Engineer: Which surface of the target does the binder cover?

Analyst: A mostly helical patch, with both charged and nonpolar side chains, on a DUF4142 domain-containing protein from Methylobacteriaceae. The structures and binding changes here come from computed predictions, not measurements.

Engineer: The target sequence is: MAVTRRWLSCSALALWFIGSSQSYADEAASRFIESAYASAVFQARISRITAAKDPRPGIKALAERVHDFRAAQLPELARIAEAIGVGVRDMLDLELRSIVENIEPLDYLALSRRYAEVEVQALSREIVAYENAARSEVQEIRDYAAATLGKLRDLNKAAQTELAAVMP

The starting minibinder is: MSKRERLIRQLEALREAVREGKFEFFRSFAAYFNDYAADEPDDGNPEFAEALRRAIEEMERYMAEKNTEKLEKVVEELLRVAEQ

Predicted structure:
Amino acid sequence: MAVTRRWLSCSALALWFIGSSQSYADEAASRFIESAYASAVFQARISRITAAKDPRPGIKALAERVHDFRAAQLPELARIAEAIGVGVRDMLDLELRSIVENIEPLDYLALSRRYAEVEVQALSREIVAYENAARSEVQEIRDYAAATLGKLRDLNKAAQTELAAVMP
Amino acid sequence: MSKRERLIRQLEALREAVREGKFEFFRSFAAYFNDYAADEPDDGNPEFAEALRRAIEEMERYMAEKNTEKLEKVVEELLRVAEQ
């Protein structure tokens, strides 16, 4: 009886593949990093546009502050993305590109109002995402999100102050 | 790019965002369309003016009702009229 052997060897290999699955990327951690990177690119872009041409001191200072933070943040996000096996891109999706195009032709008070509105919206949504990520099973995501939340909340408070100053 | 061409691009972006459930910046889009209406409320075309009014009204309702189907319908109608 050629019982053979059989399958026993194949079964052992299958168990090894199951037991050795890669855990570099949690789906939630991957979605967070992709979203965080896109938000940082977006906010850097609208802040650069605003800082370059808005003469209102409070809005200009806010835009400079957000831009400088994002410029420093983007390499760190890219490093984290690489560490967990996630690709990130500077290309914005259609919605975010359309908002940039919406902002580009504005100046003076119209620019100040639209930038402040968009920045408050972007920061408010981003803070929720970072709060969730601070509970991530992926330690590097969890630690980064927790370390960054305080800064995002400070920026959001500053953005809300400037929005109130330019709205009727 | 003309104001009408920019409007059409913004409508295409809004339509896609609504269809994908990724309409996160609805206040920014609403502000854009209100500004457009204030600059050219009639555009010499009553059908366009009415379609624009309906789209703005439905975006305001969207903030409370979250009815993507209604919003998509008025956006598609405005886009069709704007491209005429």

Is this binder improved by S28->D, in its second helix?

Analyst: The starting design has no reliable placement on the target, so S28 has no known partners. It appears not; predicted binding worsens. The mutant is also unplaced, so contacts cannot explain why.

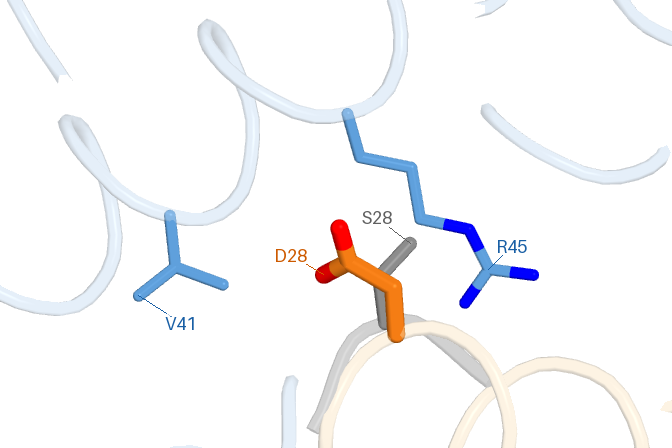
Binder change S28->D near target V41 and R45, with the old binder overlaid on the new pose, the old side chain gray, the new one orange and target residues blue. These views use one predicted model apiece and draw its polar contacts as dashes; the discussion ignores those that don't recur across predictions.

Engineer: Estimate whether F23->H, in the loop after the first helix, with A31->F, in the second helix, improves, impairs or maintains binding.

Analyst: Neither old residue has defined contacts. The pair likely impairs binding. The pose stays uncertain, and neither change can be singled out.

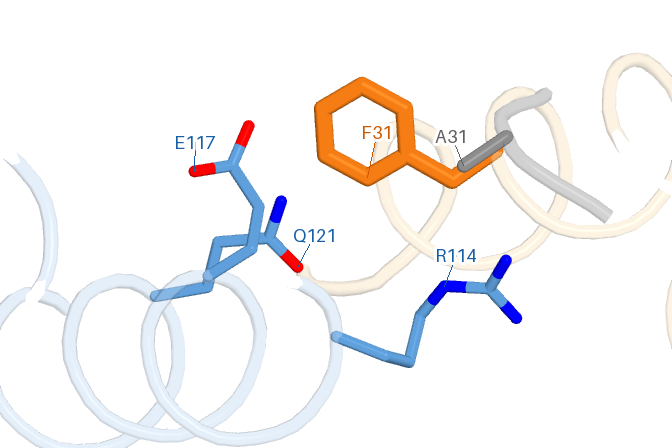
Binder change A31->F with target R114, E117 and Q121.

Engineer: Do R9->K, in the first helix, and K22->N, in the loop, give the target a stronger partner?

Analyst: Again the old contacts are unknown. No, a weaker one is predicted. The mutant loses a positive charge, but has no dependable pose to show whether that matters.

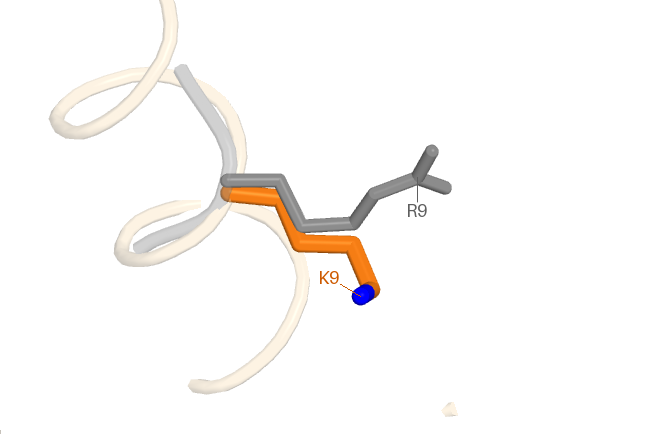
Binder change R9->K, with the old binder overlaid on the new pose and no target residue near enough to draw.

Engineer: What's the binding outcome of E24->Q?

Analyst: This neutralizes a loop residue with no established partner. No meaningful shift is predicted. The binder remains unplaced, and the starting design stays the reference, the best so far.

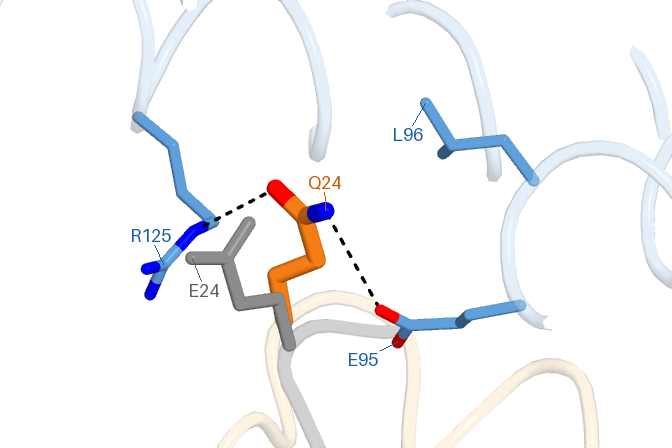
Binder change E24->Q with target E95, L96 and R125.

Engineer: Is the binder improved by combining R9->Q with E24->Q?

Analyst: Both lose their charge, and neither has known contacts. It appears not; predicted binding worsens. Since E24->Q alone is about neutral, R9->Q may be responsible, though no trustworthy pose shows how.

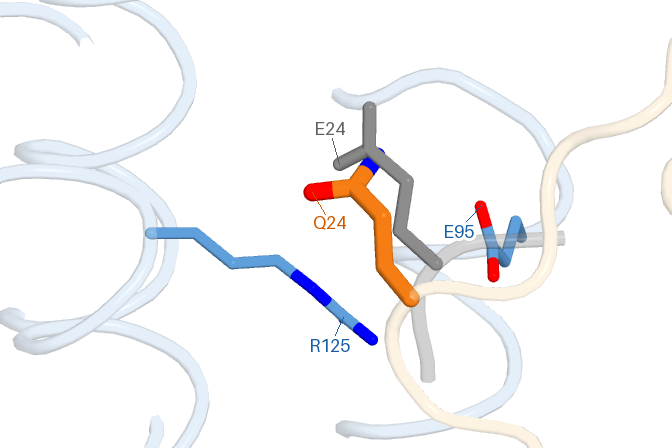
Binder change E24->Q with target E95 and R125.

Engineer: Estimate the effect of K22->R with R27->P.

Analyst: These sit in the loop and near the start of the second helix, both without defined contacts. The pair likely improves binding greatly, and becomes the reference. The binder now settles on the target: R22 forms a salt bridge with target E95, despite lying near the positive R125, and P27 rests against target Q121. Arginine offers carboxylates a broad hydrogen-bonding group, and proline may stiffen the helix entrance, but their shares cannot be separated.

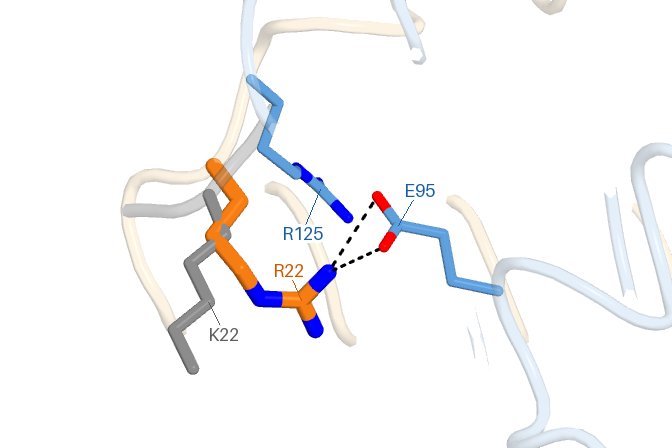
Binder change K22->R with target E95 and R125, the old binder overlaid on the new pose.

Engineer: Does A13->G, in the first helix, make a stronger partner than that reference?

Analyst: A13 lies against target L94. Yes, a much stronger one is predicted, so this change is carried forward. G13 only grazes target L94, E95 and S98, but binder Q10 now meets target N102, and binder E16 meets target D93 despite their matching charges. Glycine usually destabilizes a helix, yet here losing a methyl group may let the helix sit closer.

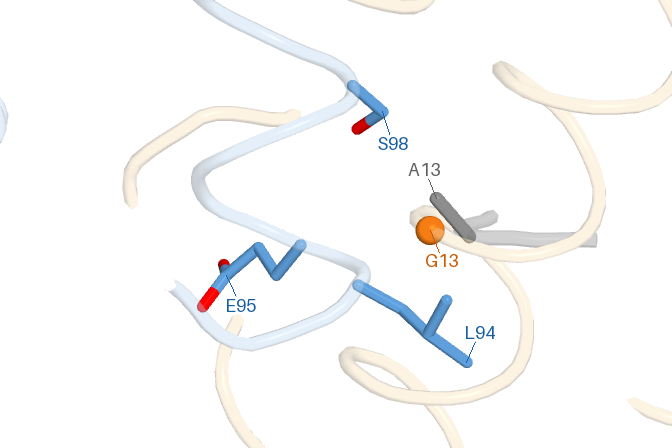
Binder change A13->G with target L94, E95 and S98.

Engineer: What's the outcome of E24->L with F25->Q, both in the loop?

Analyst: E24 makes a salt bridge with target R125, while F25 nestles among target F42, E95, L96, I99, Q121, A122 and R125. A large reduction in binding is predicted. The mutant has no reliable pose, plausibly because it gives up a charge pair and puts a polar amide in a largely greasy pocket.

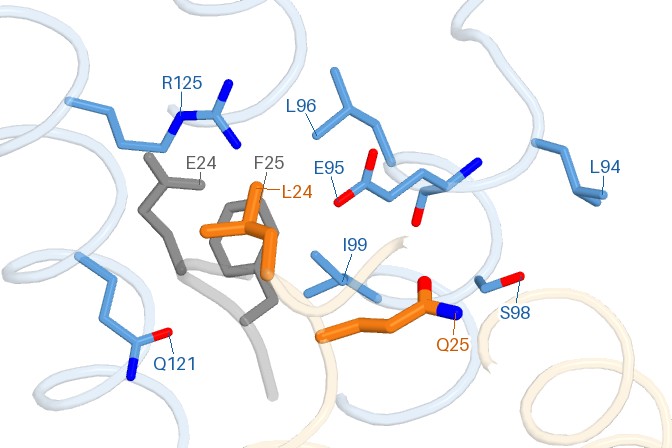
Binder changes F25->Q and E24->L with target residues including L96, I99, Q121 and R125.

Engineer: Is the binder improved by E24->A with F25->L?

Analyst: The old residues supply that same salt bridge and pocket filling. It appears not; predicted binding worsens sharply. The placement is again uncertain. Leucine is hydrophobic but may fill the pocket less well than an aromatic ring, although the lost E24 charge could also account for the drop.

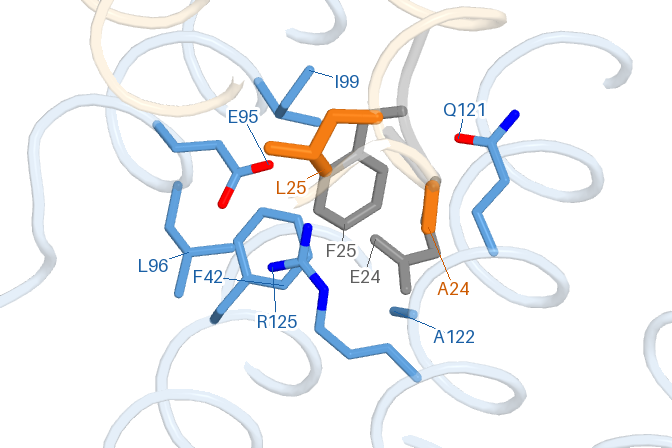
Binder changes F25->L and E24->A, overlaid on the earlier design's pose, with target residues including F42, L96, I99 and R125.

Engineer: Estimate what R6->K, in the first helix, and E24->T do together.

Analyst: R6 hydrogen-bonds to the backbone of target E101, and E24 pairs with target R125. They likely impair binding severely. K6 has no lasting contact, while T24 touches target Q121 and R125 and offers R125 a hydrogen bond in place of the salt bridge. Binder R22 loses its contact with R125, although R9 and F29 gain contacts with target S98 and E95, respectively. Either lost bond could matter.

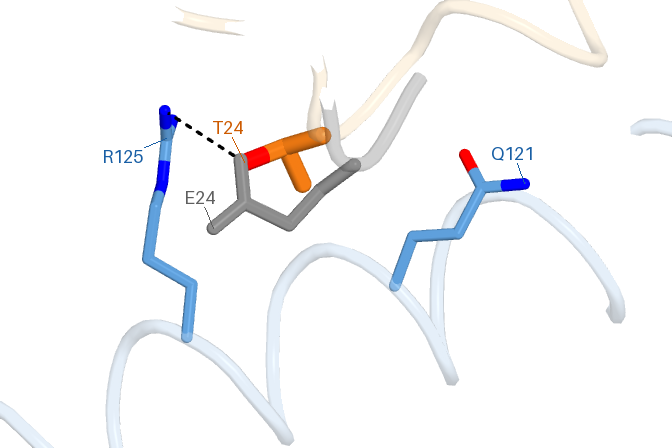
Binder change E24->T with target Q121 and R125.

Engineer: Do E12->R, in the first helix, and S28->E give the target a stronger partner?

Analyst: E12 just brushes target L94. S28 hydrogen-bonds to target Q121 and, through its backbone, to N102. No, a far weaker one is predicted. R12 still only brushes L94. E28 keeps the Q121 bond, touches target V118 and forms a salt bridge with R114, but sits near the negative E117. Its backbone bond to N102 disappears, as do binder Q10's contact with N102 and binder D35's salt bridge with R114. R9 and F29 make the same gains as in the previous mutant. A long acid may fit badly here, though E12->R could contribute.

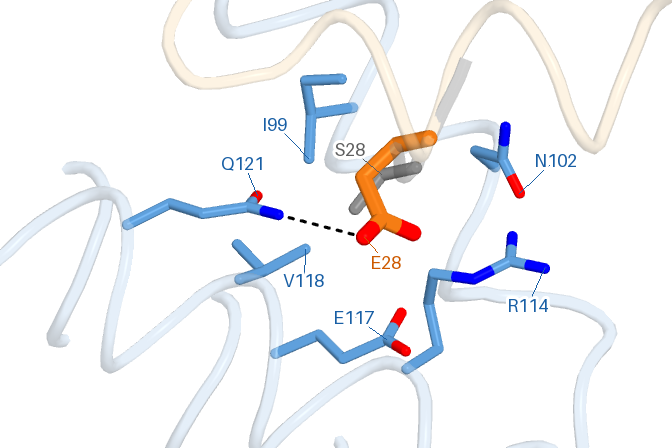
Binder change S28->E with target residues including N102, R114, E117 and Q121.

Engineer: What's the outcome of S28->A with E60->Q, in the third helix?

Analyst: S28 has those bonds to N102 and Q121, and E60 makes no persistent target contact. An improvement is predicted, and this mutant becomes the reference. A28 keeps the backbone bond to N102 and drops the one to Q121, while Q60 still makes no lasting contact. A small, helix-favoring residue may suit position 28, but the change in overall charge from E60->Q could also help.

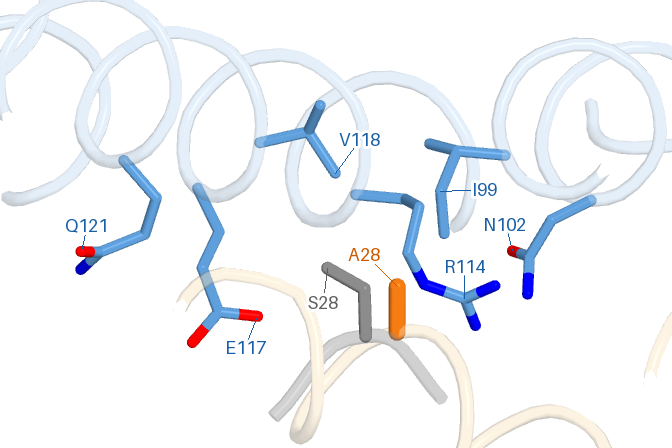
Binder change S28->A with target residues including I99, N102, V118 and Q121.

Engineer: Is that binder improved by A31->H?

Analyst: A31 only skims target R114. It appears not; predicted binding is about the same, and the reference stays. H31 leans on R114 and hydrogen-bonds to target E117. Perhaps these contacts only repay the cost of shedding water from polar groups.

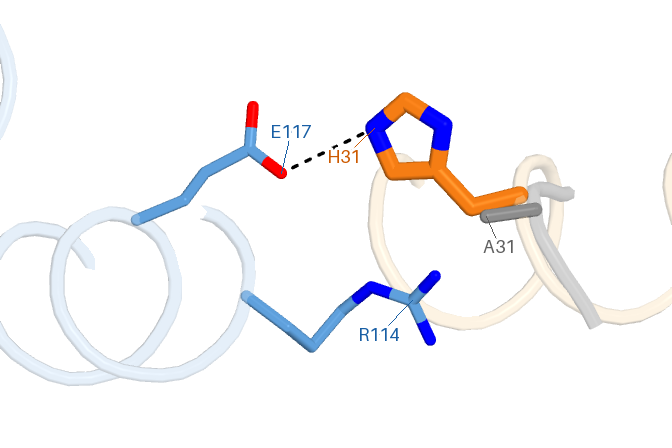
Binder change A31->H with target R114 and E117.

Engineer: Estimate how R22->V affects binding.

Analyst: In the reference, R22 forms salt bridges with target D93 and E95 and lies along R125. The change likely impairs binding greatly. V22 hardly reaches E95 or R125, and binder F29 leaves target S98, although A31 moves against target R114. Losing the salt bridges is the probable cause.

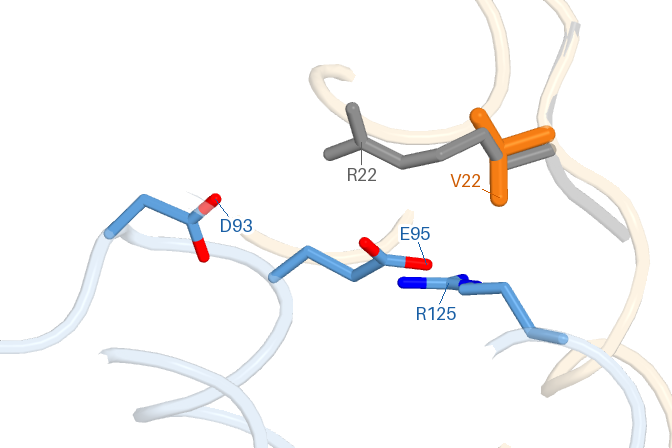
Binder change R22->V with target D93, E95 and R125.

Engineer: Does R22->I give the target a stronger partner?

Analyst: It replaces the same arginine spanning D93 and E95. No, a far weaker one is predicted. I22 does rest against E95 and R125, and A31 again meets R114, but binder E16 and F29 lose contact with target D93 and S98, respectively. Nonpolar contact apparently cannot replace charge pairing here.

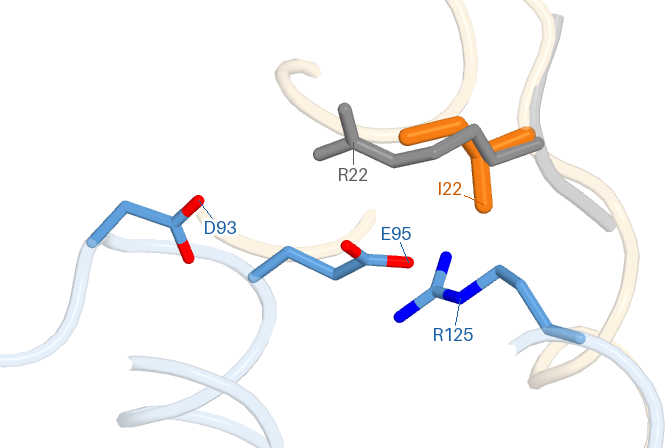
Binder change R22->I with target D93, E95 and R125.

Engineer: Which design is best overall?

Analyst: The one carrying A13->G, K22->R, R27->P, S28->A and E60->Q. It has a confidently modelled interface and is predicted to bind far better than the start.

Its sequence is: MSKRERLIRQLEGLREAVREGRFEFFPAFAAYFNDYAADEPDDGNPEFAEALRRAIEEMQRYMAEKNTEKLEKVVEELLRVAEQ

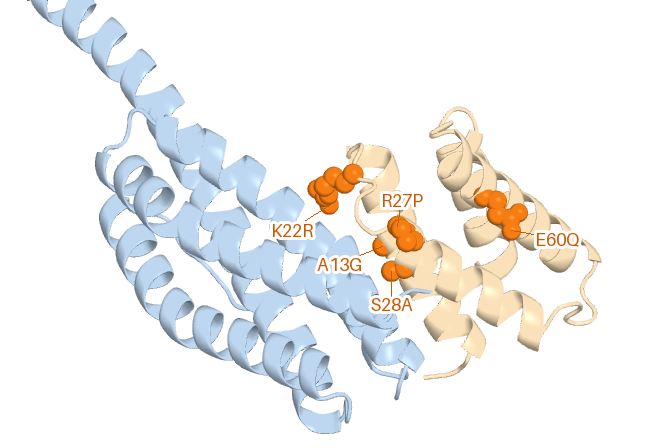
The whole final complex, with the target pale blue, the binder pale orange and side chains that differ from the start as orange spheres.

Engineer: What does this target want from a binder?

Analyst: The predictions favor arginine at binder position 22, pairing with target D93 and E95, and very little bulk at 13, beside target L94. Each has support from single changes. They also favor an acid at 24 facing target R125, phenylalanine at 25 in the pocket lined by target F42, L96 and I99, proline at 27 and a small residue at 28, though that evidence comes from paired changes.

Around this core, binder R9 pairs with target E101, Q10 hydrogen-bonds to target S98 and N102, E16 bonds to the backbone of target L94 and E95, and F29 covers target S98 and I99. The predictions argue against branched nonpolar residues at 22, replacing E24 and F25 together, and probably an acid at 28.